Editing a nanobody against a Trichomonas vaginalis thioredoxin family protein

The target, a thioredoxin family protein from Trichomonas vaginalis: MKEDPAVKTFKGTFEELKALVQQSHKLFVVDFFANWAIPSKRLLPHLSEIAKEHPDVEVIRIDIDKNEDISDHYQIVSVPHIKLLKSVTNNDFMEVAFVNGCQPDAIRSKIAQFN

The starting nanobody, numbered sequentially along its chain: QVQLVESGGGLVQAGGSLRLSCTASGRTSDSLYIAWFRQAPGKERDRVSAILWSIGSTWYHDSVKGRFTISRDNAKNTVYLQMNSLKPEDTAVYYCAARDLRSLFTDDDNYYWGQGTQVTVSS

Backbone model:
């Protein structure tokens, strides 16, 4: 229930995630996490810092245990898994990058490259 | 507090067309996601089509793609579902529903629902 105001947990469906990304026109940094995973817990404060460094980027989290349609769609097999998503023309969006594991500097590098 | 009123349902022969309307009132915003659902007797309510109010992005279920078209009229606060090449399998109560995209970060799964309009396609 207590969420970091800079990093919110997404609670919608895959189609609603697509709509959110399309409307925003921002780069989305999406942390696929699990509450049982120590590396996911370790990553969260770093994501909060990253979100504050990049106010023009949306940093959100998706609980793989509570969002089975999204985690199945992306075939998430390990956590944390970070996807960078961006809207494209004609009502779609694409994954422009990903990072596996707790690697805050890799995430920053991908943001610099694709933002 | 968004209120939705559907209209345009009725009886039509297979191969025919109908146009459904959904007029929104109350607290509306640019972040609304508006969808048409349908429910046949004894079946689950299924999403048929959706439109993102702000930019007009659309979505269609594969079973209606190419036959149904969703659109909006900003001046009338109205979303339309043009249904062409209707089949008996399209027979259902059609519901308009709206959700504010800002609610996607809360535990509430809140759609605002219309009362529904019956579409019957005879063979």
């Amino acid at each position: 229930m207590k969420e970091d105001p800079a990093v919110k947990t997404f609670k919608g469906t895959f189609e609603e995630l697509k709509a959110l990304v399309q409307q925003s026109h921002k780069l989305f940094v999406v942390d696929f996490f699990a509450n049982w995973a120590i590396p996911s817990k370790r990553l969260l404060p770093h994501l909060s810092e990253i979100a504050k460094e990049h106010p023009d980027v949306e940093v959100i989290r998706i609980d793989i245990d509570k969002n089975e349609d999204i985690s199945d769609h992306y075939q998430i097999v390990s956590v944390p898994h970070i996807k960078l998503l961006k809207s494209v023309t004609n009502n779609d969006f694409m994954e422009v990058a990903f990072v596996n594991g707790c690697q805050p500097d890799a995430i920053r590098s991908k943001i610099a490259q694709f933002n | 507090q968004v209120q939705l009123v559907e209209s345009g349902g009725g009886l039509v022969q297979a191969g025919g067309s109908l146009r459904l309307s959904c007029t929104a009132s109350g607290r509306t915003s640019d972040s609304l996601y508006i969808a048409w659902f349908r429910q046949a007797p004894g079946k689950e309510r299924d999403r048929v089509s959706a439109i993102l109010w702000s930019i007009g992005s659309t979505w269609y279920h594969d079973s209606v793609k190419g036959r149904f078209t969703i659109s909006r009229d900003n001046a009338k606060n109205t979303v339309y579902l043009q249904m062409n090449s209707l089949k008996p399998e399209d027979t259902a109560v059609y519901y308009c529903a709206a959700r504010d995209l800002r609610s996607l970060f809360t535990d509430d799964d809140n759609y605002y629902w219309g009362q529904g309009t019956q579409v019957t396609v005879s063979s």

All structures here are computer models, and every effect on binding is predicted from them rather than measured.

1. Problem: What does p.Phe105Trp, in the nanobody's CDR3 loop, do to the starting design? Solution: The mutant is predicted to bind worse. Phe105 nestles against the target's Lys8, Thr9, Phe10, Leu20 and Ile60, where a loop, a helix and a strand meet. With tryptophan, the nanobody cannot be placed reliably. The larger ring may not fit this partly hydrophobic site, and the starting sequence remains the working design.

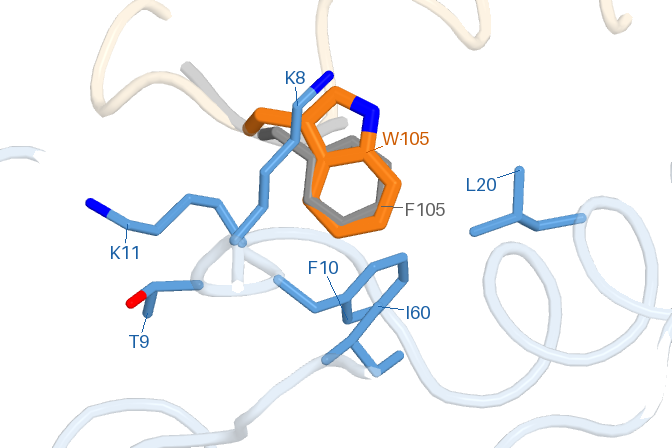
The p.Phe105Trp edit near target Phe10, Leu20 and Ile60, with the old side chain gray, the new one orange and target residues blue. Dashes in these pictures mark polar contacts in a single prediction; the text goes by what most predictions agree on, which may be fewer bonds.

2. Problem: How does the nanobody fare with p.Tyr33Met in CDR1 together with p.Phe105Thr? Solution: It ranks far worse. Tyr33 lies against target Ala19, and Phe105 against the patch around target Leu20. Both aromatic rings are gone, and the model finds no dependable binding position. Lost packing is a plausible cause, though this pair cannot tell us which edit matters more.

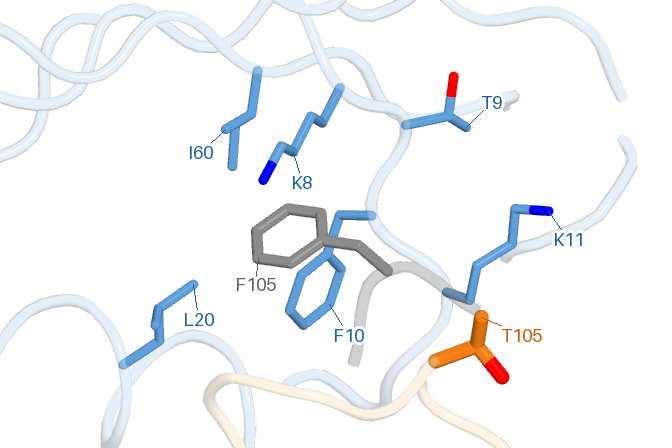
The p.Phe105Thr edit, overlaid on the earlier design's pose, with target Phe10, Leu20 and Ile60.

3. Problem: Suppose p.Phe105Thr is paired with p.Asp107Leu, also in CDR3. What follows? Solution: A predicted loss. Asp107 forms a salt bridge with target Lys11, which uncharged leucine cannot do, and threonine offers much less nonpolar surface than phenylalanine. Either could contribute, but the mutant's placement is too uncertain to read new contacts from it.

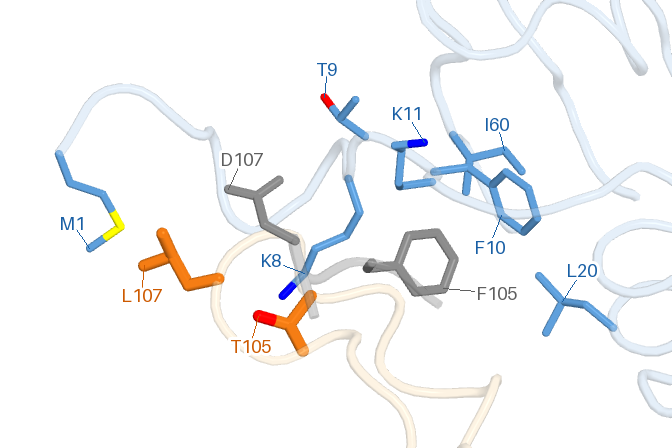
The p.Phe105Thr and p.Asp107Leu edits with target Phe10, Lys11, Leu20 and Ile60.

4. Problem: What should we expect from p.Ser31Tyr in CDR1 combined with p.Phe105Gln? Solution: The pair is expected to hurt. Ser31 only grazes target Gln23, whereas Phe105 is well packed, and the mutant has no trustworthy docked arrangement. A polar amide seems a poor partner for target Phe10, Leu20 and Ile60, although the tyrosine may share the blame. The working design is still the starting one.

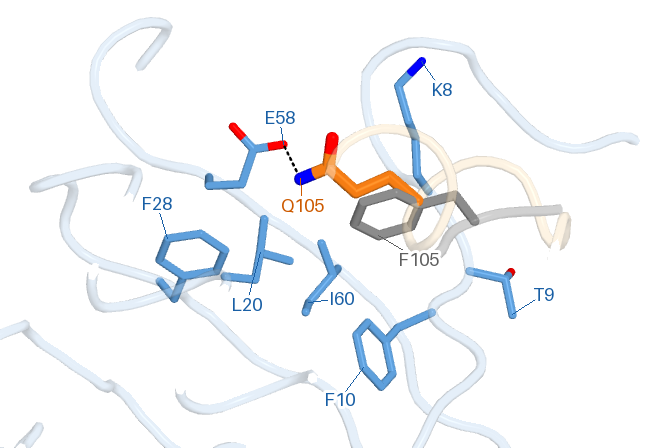
The p.Phe105Gln edit among target Lys8, Thr9, Phe10, Leu20 and Ile60.

5. Problem: Where do p.Ser31Asn and the CDR3 edit p.Tyr111Ser leave the design? Solution: They bring a predicted gain. Asn31 hydrogen-bonds to target Gln23, which serine hardly reached; its amide extends further and can both donate and accept hydrogen bonds. Meanwhile Tyr111's hydrogen bond to target Glu16 disappears, and Ser111 makes no lasting contact. The new bond may outweigh the old, but neither edit is tested alone. Both enter the working design.

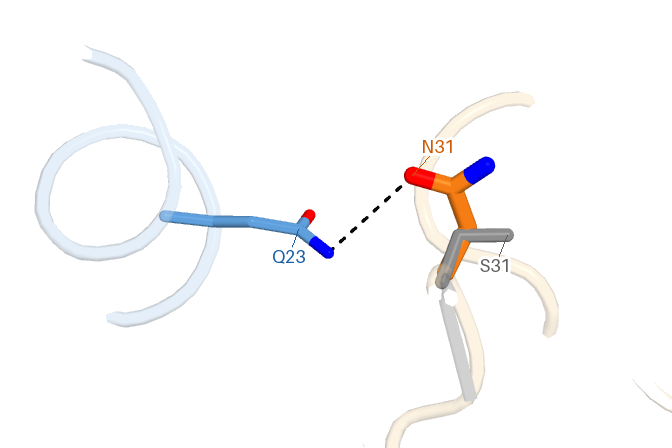
The p.Ser31Asn edit beside target Gln23.

6. Problem: Leucine and isoleucine are isomers, so what happens with p.Leu101Ile in CDR3? Solution: This mutant ranks worse. In the working design, Leu101 rests on Ala19 and Leu20 of the target helix. Ile101 keeps Leu20 but trades Ala19 for Gln23, and nanobody Asp30 loses a backbone hydrogen bond to that same Gln23. Branching closer to the backbone probably changes how the side chain sits on the helix. Leucine stays.

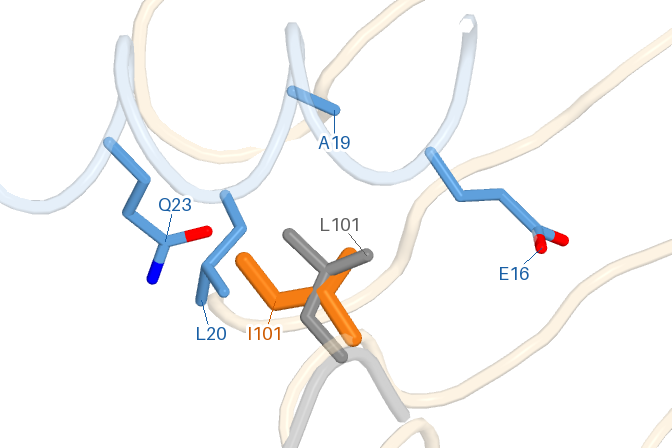
The p.Leu101Ile edit with target Glu16, Ala19, Leu20 and Gln23.

7. Problem: What is the effect of p.Leu52Ser in CDR2 alongside p.Asp109Pro in CDR3? Solution: The mutant is predicted to bind better. Leu52 packs against target Ala19 and Gln23, while Ser52 merely brushes Ala19. Position 109 has no steady contact before or after. Elsewhere, nanobody Ile55 gains packing on target Gln23, Leu101 on Glu16, and Leu104 on Gly12. Nanobody Asp30 loses its backbone hydrogen bond to target Gln23, and Arg47 its salt bridge to target Glu16. The smaller serine may let the loops settle differently, or proline may stiffen CDR3. Both edits are carried forward.

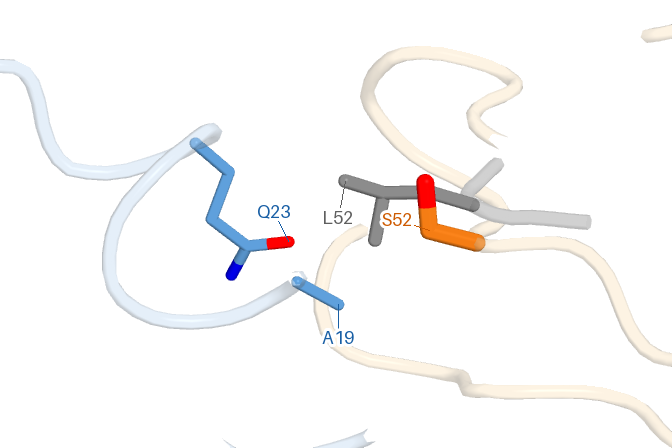
The p.Leu52Ser edit next to target Ala19 and Gln23.

8. Problem: How does p.Ile34Val, in CDR1, compare with the working design? Solution: It ranks about the same. Neither isoleucine nor valine touches the target consistently. Trimming a methyl group away from the interface appears to matter little, and the working design keeps Ile34.

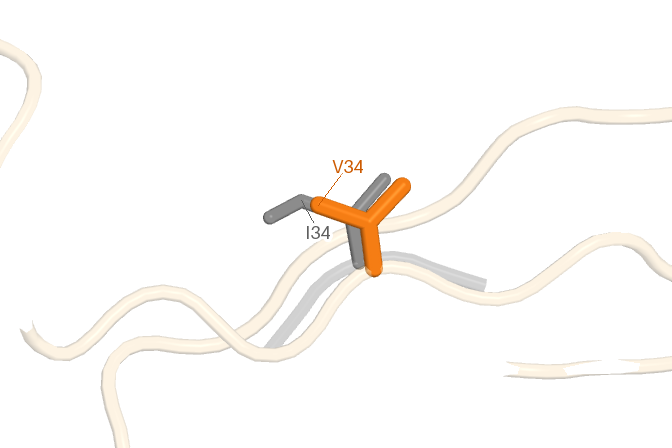
The p.Ile34Val edit, with no target residue near enough to draw.

9. Problem: What does p.Leu101Ile do now that Ser52 and Pro109 are present? Solution: It gives a large predicted loss. Leu101 here lies across target Glu16, Ala19 and Leu20. Ile101 retains Ala19 and Leu20 but lets go of Glu16, and nanobody Ile55 no longer packs on target Gln23. Isoleucine has ranked below leucine in both settings, which suggests that shape counts here as well as hydrophobicity.

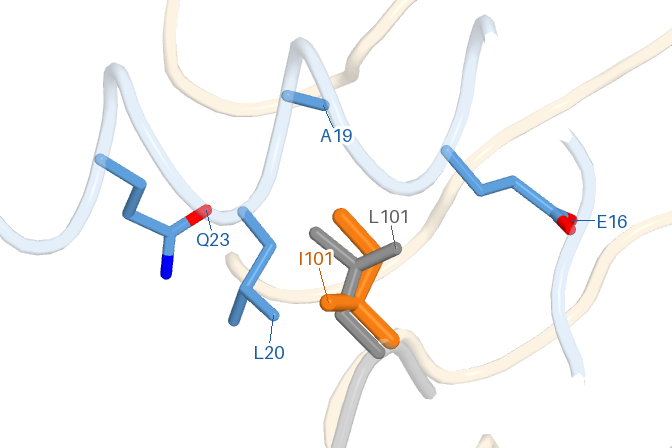
The p.Leu101Ile edit against target Glu16, Ala19, Leu20 and Gln23.

10. Problem: What comes of p.Asn110Pro, next to Pro109 in CDR3? Solution: The edit is expected to help. Neither Asn110 nor Pro110 has a persistent contact with the target, so contacts do not explain the result. Proline restricts backbone rotation and might hold CDR3 in a useful shape. Pro110 joins the working design.

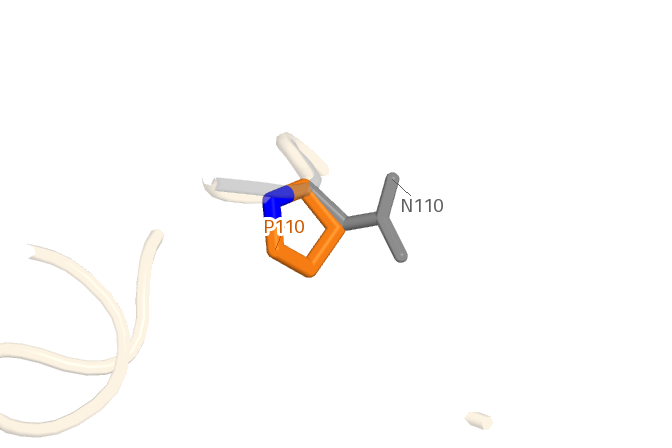
The p.Asn110Pro edit, with no target residue within drawing range.

11. Problem: How does p.Phe105Gln fare on its own? Solution: It is predicted to bind far worse. Phe105 still packs on target Lys8, Thr9, Phe10, Leu20 and Ile60, and with glutamine the model cannot settle on a complex. This time the loss belongs to one edit. A flexible, polar side chain probably cannot replace a flat hydrophobic ring here.

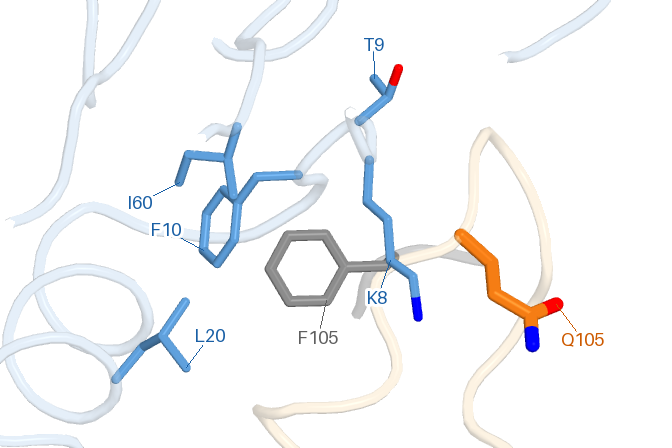
The p.Phe105Gln edit with target Lys8, Thr9, Phe10, Leu20 and Ile60.

12. Problem: Take p.Leu101Gln and p.Thr106Ser, both in CDR3. How does the mutant rank? Solution: Far worse than the working design. Leu101 covers target Glu16, Ala19 and Leu20, and Thr106 makes a backbone hydrogen bond to target Lys11. No convincing pose emerges after the edits. Serine could in principle keep a backbone bond, so the polar glutamine is the likelier culprit, though that remains an inference.

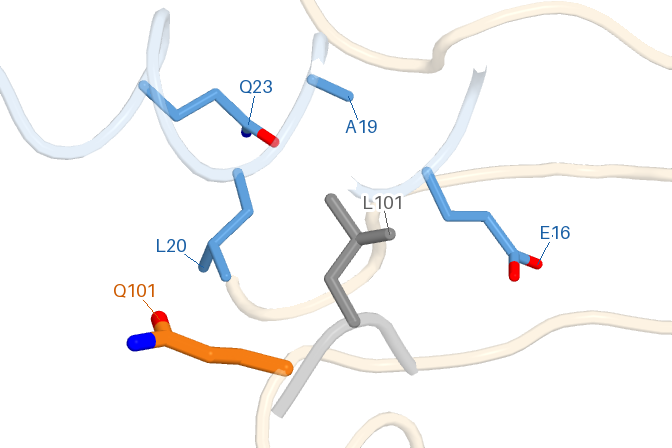
The p.Leu101Gln edit near target Glu16, Ala19, Leu20 and Gln23.

13. Problem: What results from p.Tyr33Asp in CDR1 with p.Pro109Leu in CDR3? Solution: The predicted loss is large. Tyr33 now packs against target Glu15, Glu16 and Ala19, while Pro109 only skims target Lys11. The mutant's position on the target is unresolved. Aspartate would remove the ring and put a negative charge near the glutamates, and leucine may loosen CDR3; these effects cannot be separated.

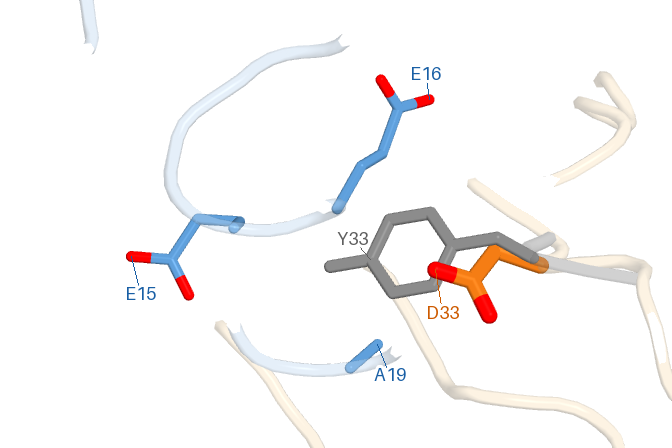
The p.Tyr33Asp edit, laid onto the earlier design's pose, with target Glu15, Glu16 and Ala19.

14. Problem: Which way do p.Ile55Thr in CDR2 and p.Thr106Pro in CDR3 move the prediction? Solution: They are expected to hurt badly. Ile55 packs on target Gln22 and Gln23, but the smaller Thr55 holds only Gln23. Thr106's backbone hydrogen bond to target Lys11 gives way to a glancing touch from Pro106. Proline lacks a backbone NH and constrains the chain, either of which could cost that bond. Both edits may contribute.

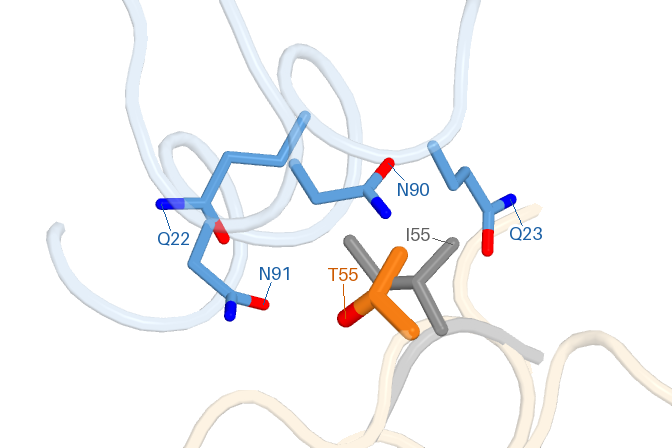
The p.Ile55Thr edit beside target Gln22 and Gln23.

15. Problem: What does p.Phe105Thr do without a second edit? Solution: It ranks far worse. Phenylalanine's packing around target Phe10, Leu20 and Ile60 gives way to a complex that cannot be modelled with confidence. Threonine is probably too short and polar to fill the site. Taken with tryptophan and glutamine, this suggests a need for both the size and the nonpolar character of phenylalanine.

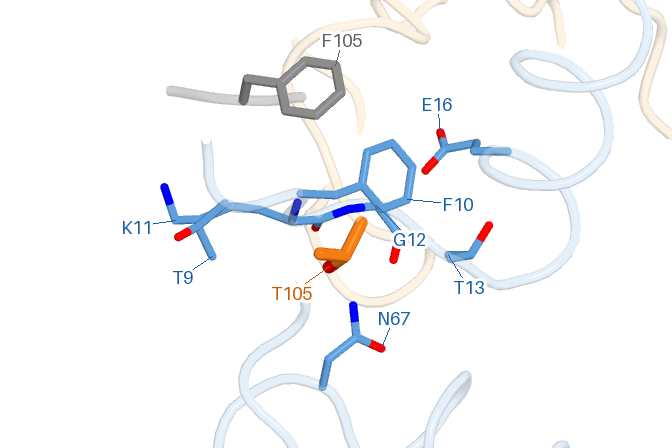
The p.Phe105Thr edit, superimposed on the earlier design's pose, with target Thr9, Phe10, Lys11, Gly12 and Glu16.

16. Problem: What happens when p.Tyr33Trp in CDR1 accompanies p.Leu104Phe in CDR3? Solution: The mutant is predicted to bind much worse. Tyr33 lies on the target helix at Glu15, Glu16 and Ala19. Leu104 packs on target Phe10, Gly12 and Glu16, and its backbone hydrogen-bonds to the backbone of target Lys11. With the bulkier pair, the docking becomes unreliable. Either ring might crowd a close-fitting surface.

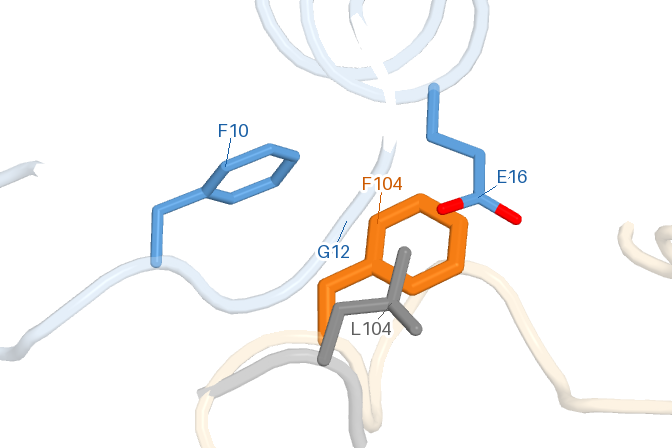
The p.Leu104Phe edit with target Phe10, Gly12 and Glu16.

17. Problem: And if p.Leu104Phe comes with p.Asp107Arg? Solution: A large loss is predicted. Asp107 sits near the like-charged target Glu3 but forms a salt bridge with target Lys11. Arginine might suit Glu3, yet it would replace that bridge with repulsion. Phe104 could also disturb leucine's packing and backbone bond. The mutant has no well-defined pose, and neither edit can be singled out.

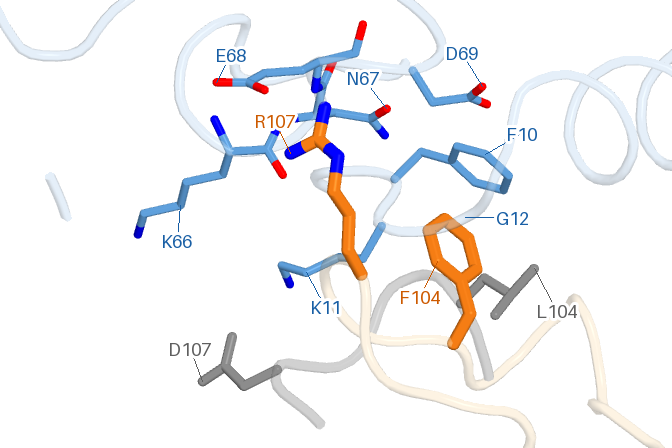
The p.Leu104Phe and p.Asp107Arg edits, overlaid on the earlier design's pose, with target Phe10, Lys11 and Gly12.

18. Problem: How do p.Ser54Tyr in CDR2 and p.Thr106Ile in CDR3 compare with the working design? Solution: Together they rank worse. Ser54 hydrogen-bonds to target Gln23, whereas Tyr54 only packs against it. Ile106 makes slight contact with target Lys11 and lacks Thr106's backbone hydrogen bond, although nanobody Pro109 now packs on that lysine. The added packing apparently does not repay the lost hydrogen bonds, and neither edit is kept.

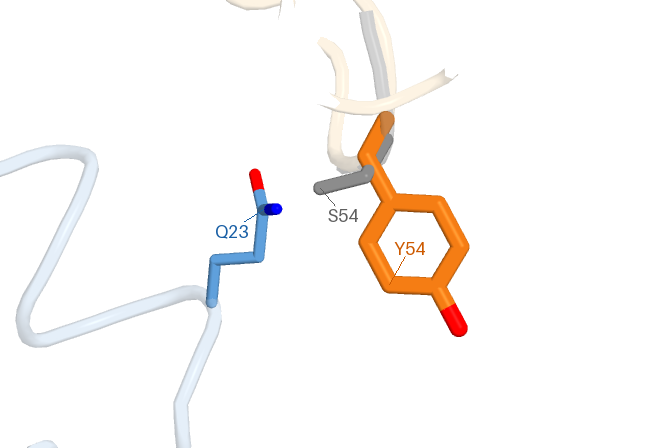
The p.Ser54Tyr edit next to target Gln23.

The best design overall is mutant 10, which carries p.Ser31Asn, p.Leu52Ser, p.Asp109Pro, p.Asn110Pro and p.Tyr111Ser. It ranks far better than the starting nanobody, and its interface is modelled with confidence.

Its sequence is: QVQLVESGGGLVQAGGSLRLSCTASGRTSDNLYIAWFRQAPGKERDRVSAISWSIGSTWYHDSVKGRFTISRDNAKNTVYLQMNSLKPEDTAVYYCAARDLRSLFTDDPPSYWGQGTQVTVSS

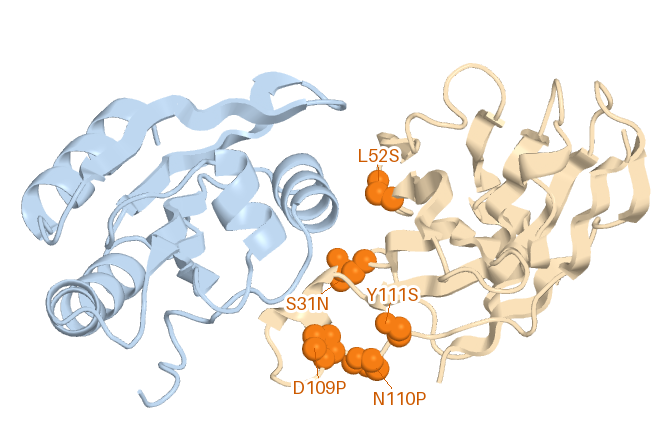
The whole final complex, with the target pale blue, the nanobody pale orange and the side chains that differ from the start as orange spheres.

What, then, does this target want from a binder? The predictions favor a closely fitted hydrophobic center in CDR3, with Phe105 against target Phe10, Leu20 and Ile60, and Leu101 along the target helix at Glu16, Ala19 and Leu20. Single edits support both choices. Paired edits suggest, less firmly, keeping Leu104, Tyr33 and Ile55 for the surrounding packing.

Around that center, the models favor polar partners. Nanobody Asn31 and Ser54 hydrogen-bond to target Gln23, and Ser57 to target Gln22. Target Lys11 takes backbone hydrogen bonds from Leu104 and Thr106 and a salt bridge from Asp107. Nanobody Arg99 pairs with target Glu16, and Trp59 packs on target Glu15, though these positions, like Ser57, are never varied. Proline is favored at nanobody position 110, while Ser52, Pro109 and Ser111 are supported only as members of pairs.

The predictions argue against larger or polar replacements for Phe105, and against even isoleucine for Leu101. More tentatively, they discourage extra bulk at nanobody positions 33 and 104, acid near the target's glutamates, positive charge facing its Lys11, and edits that give up the hydrogen bonds at nanobody positions 54 and 106.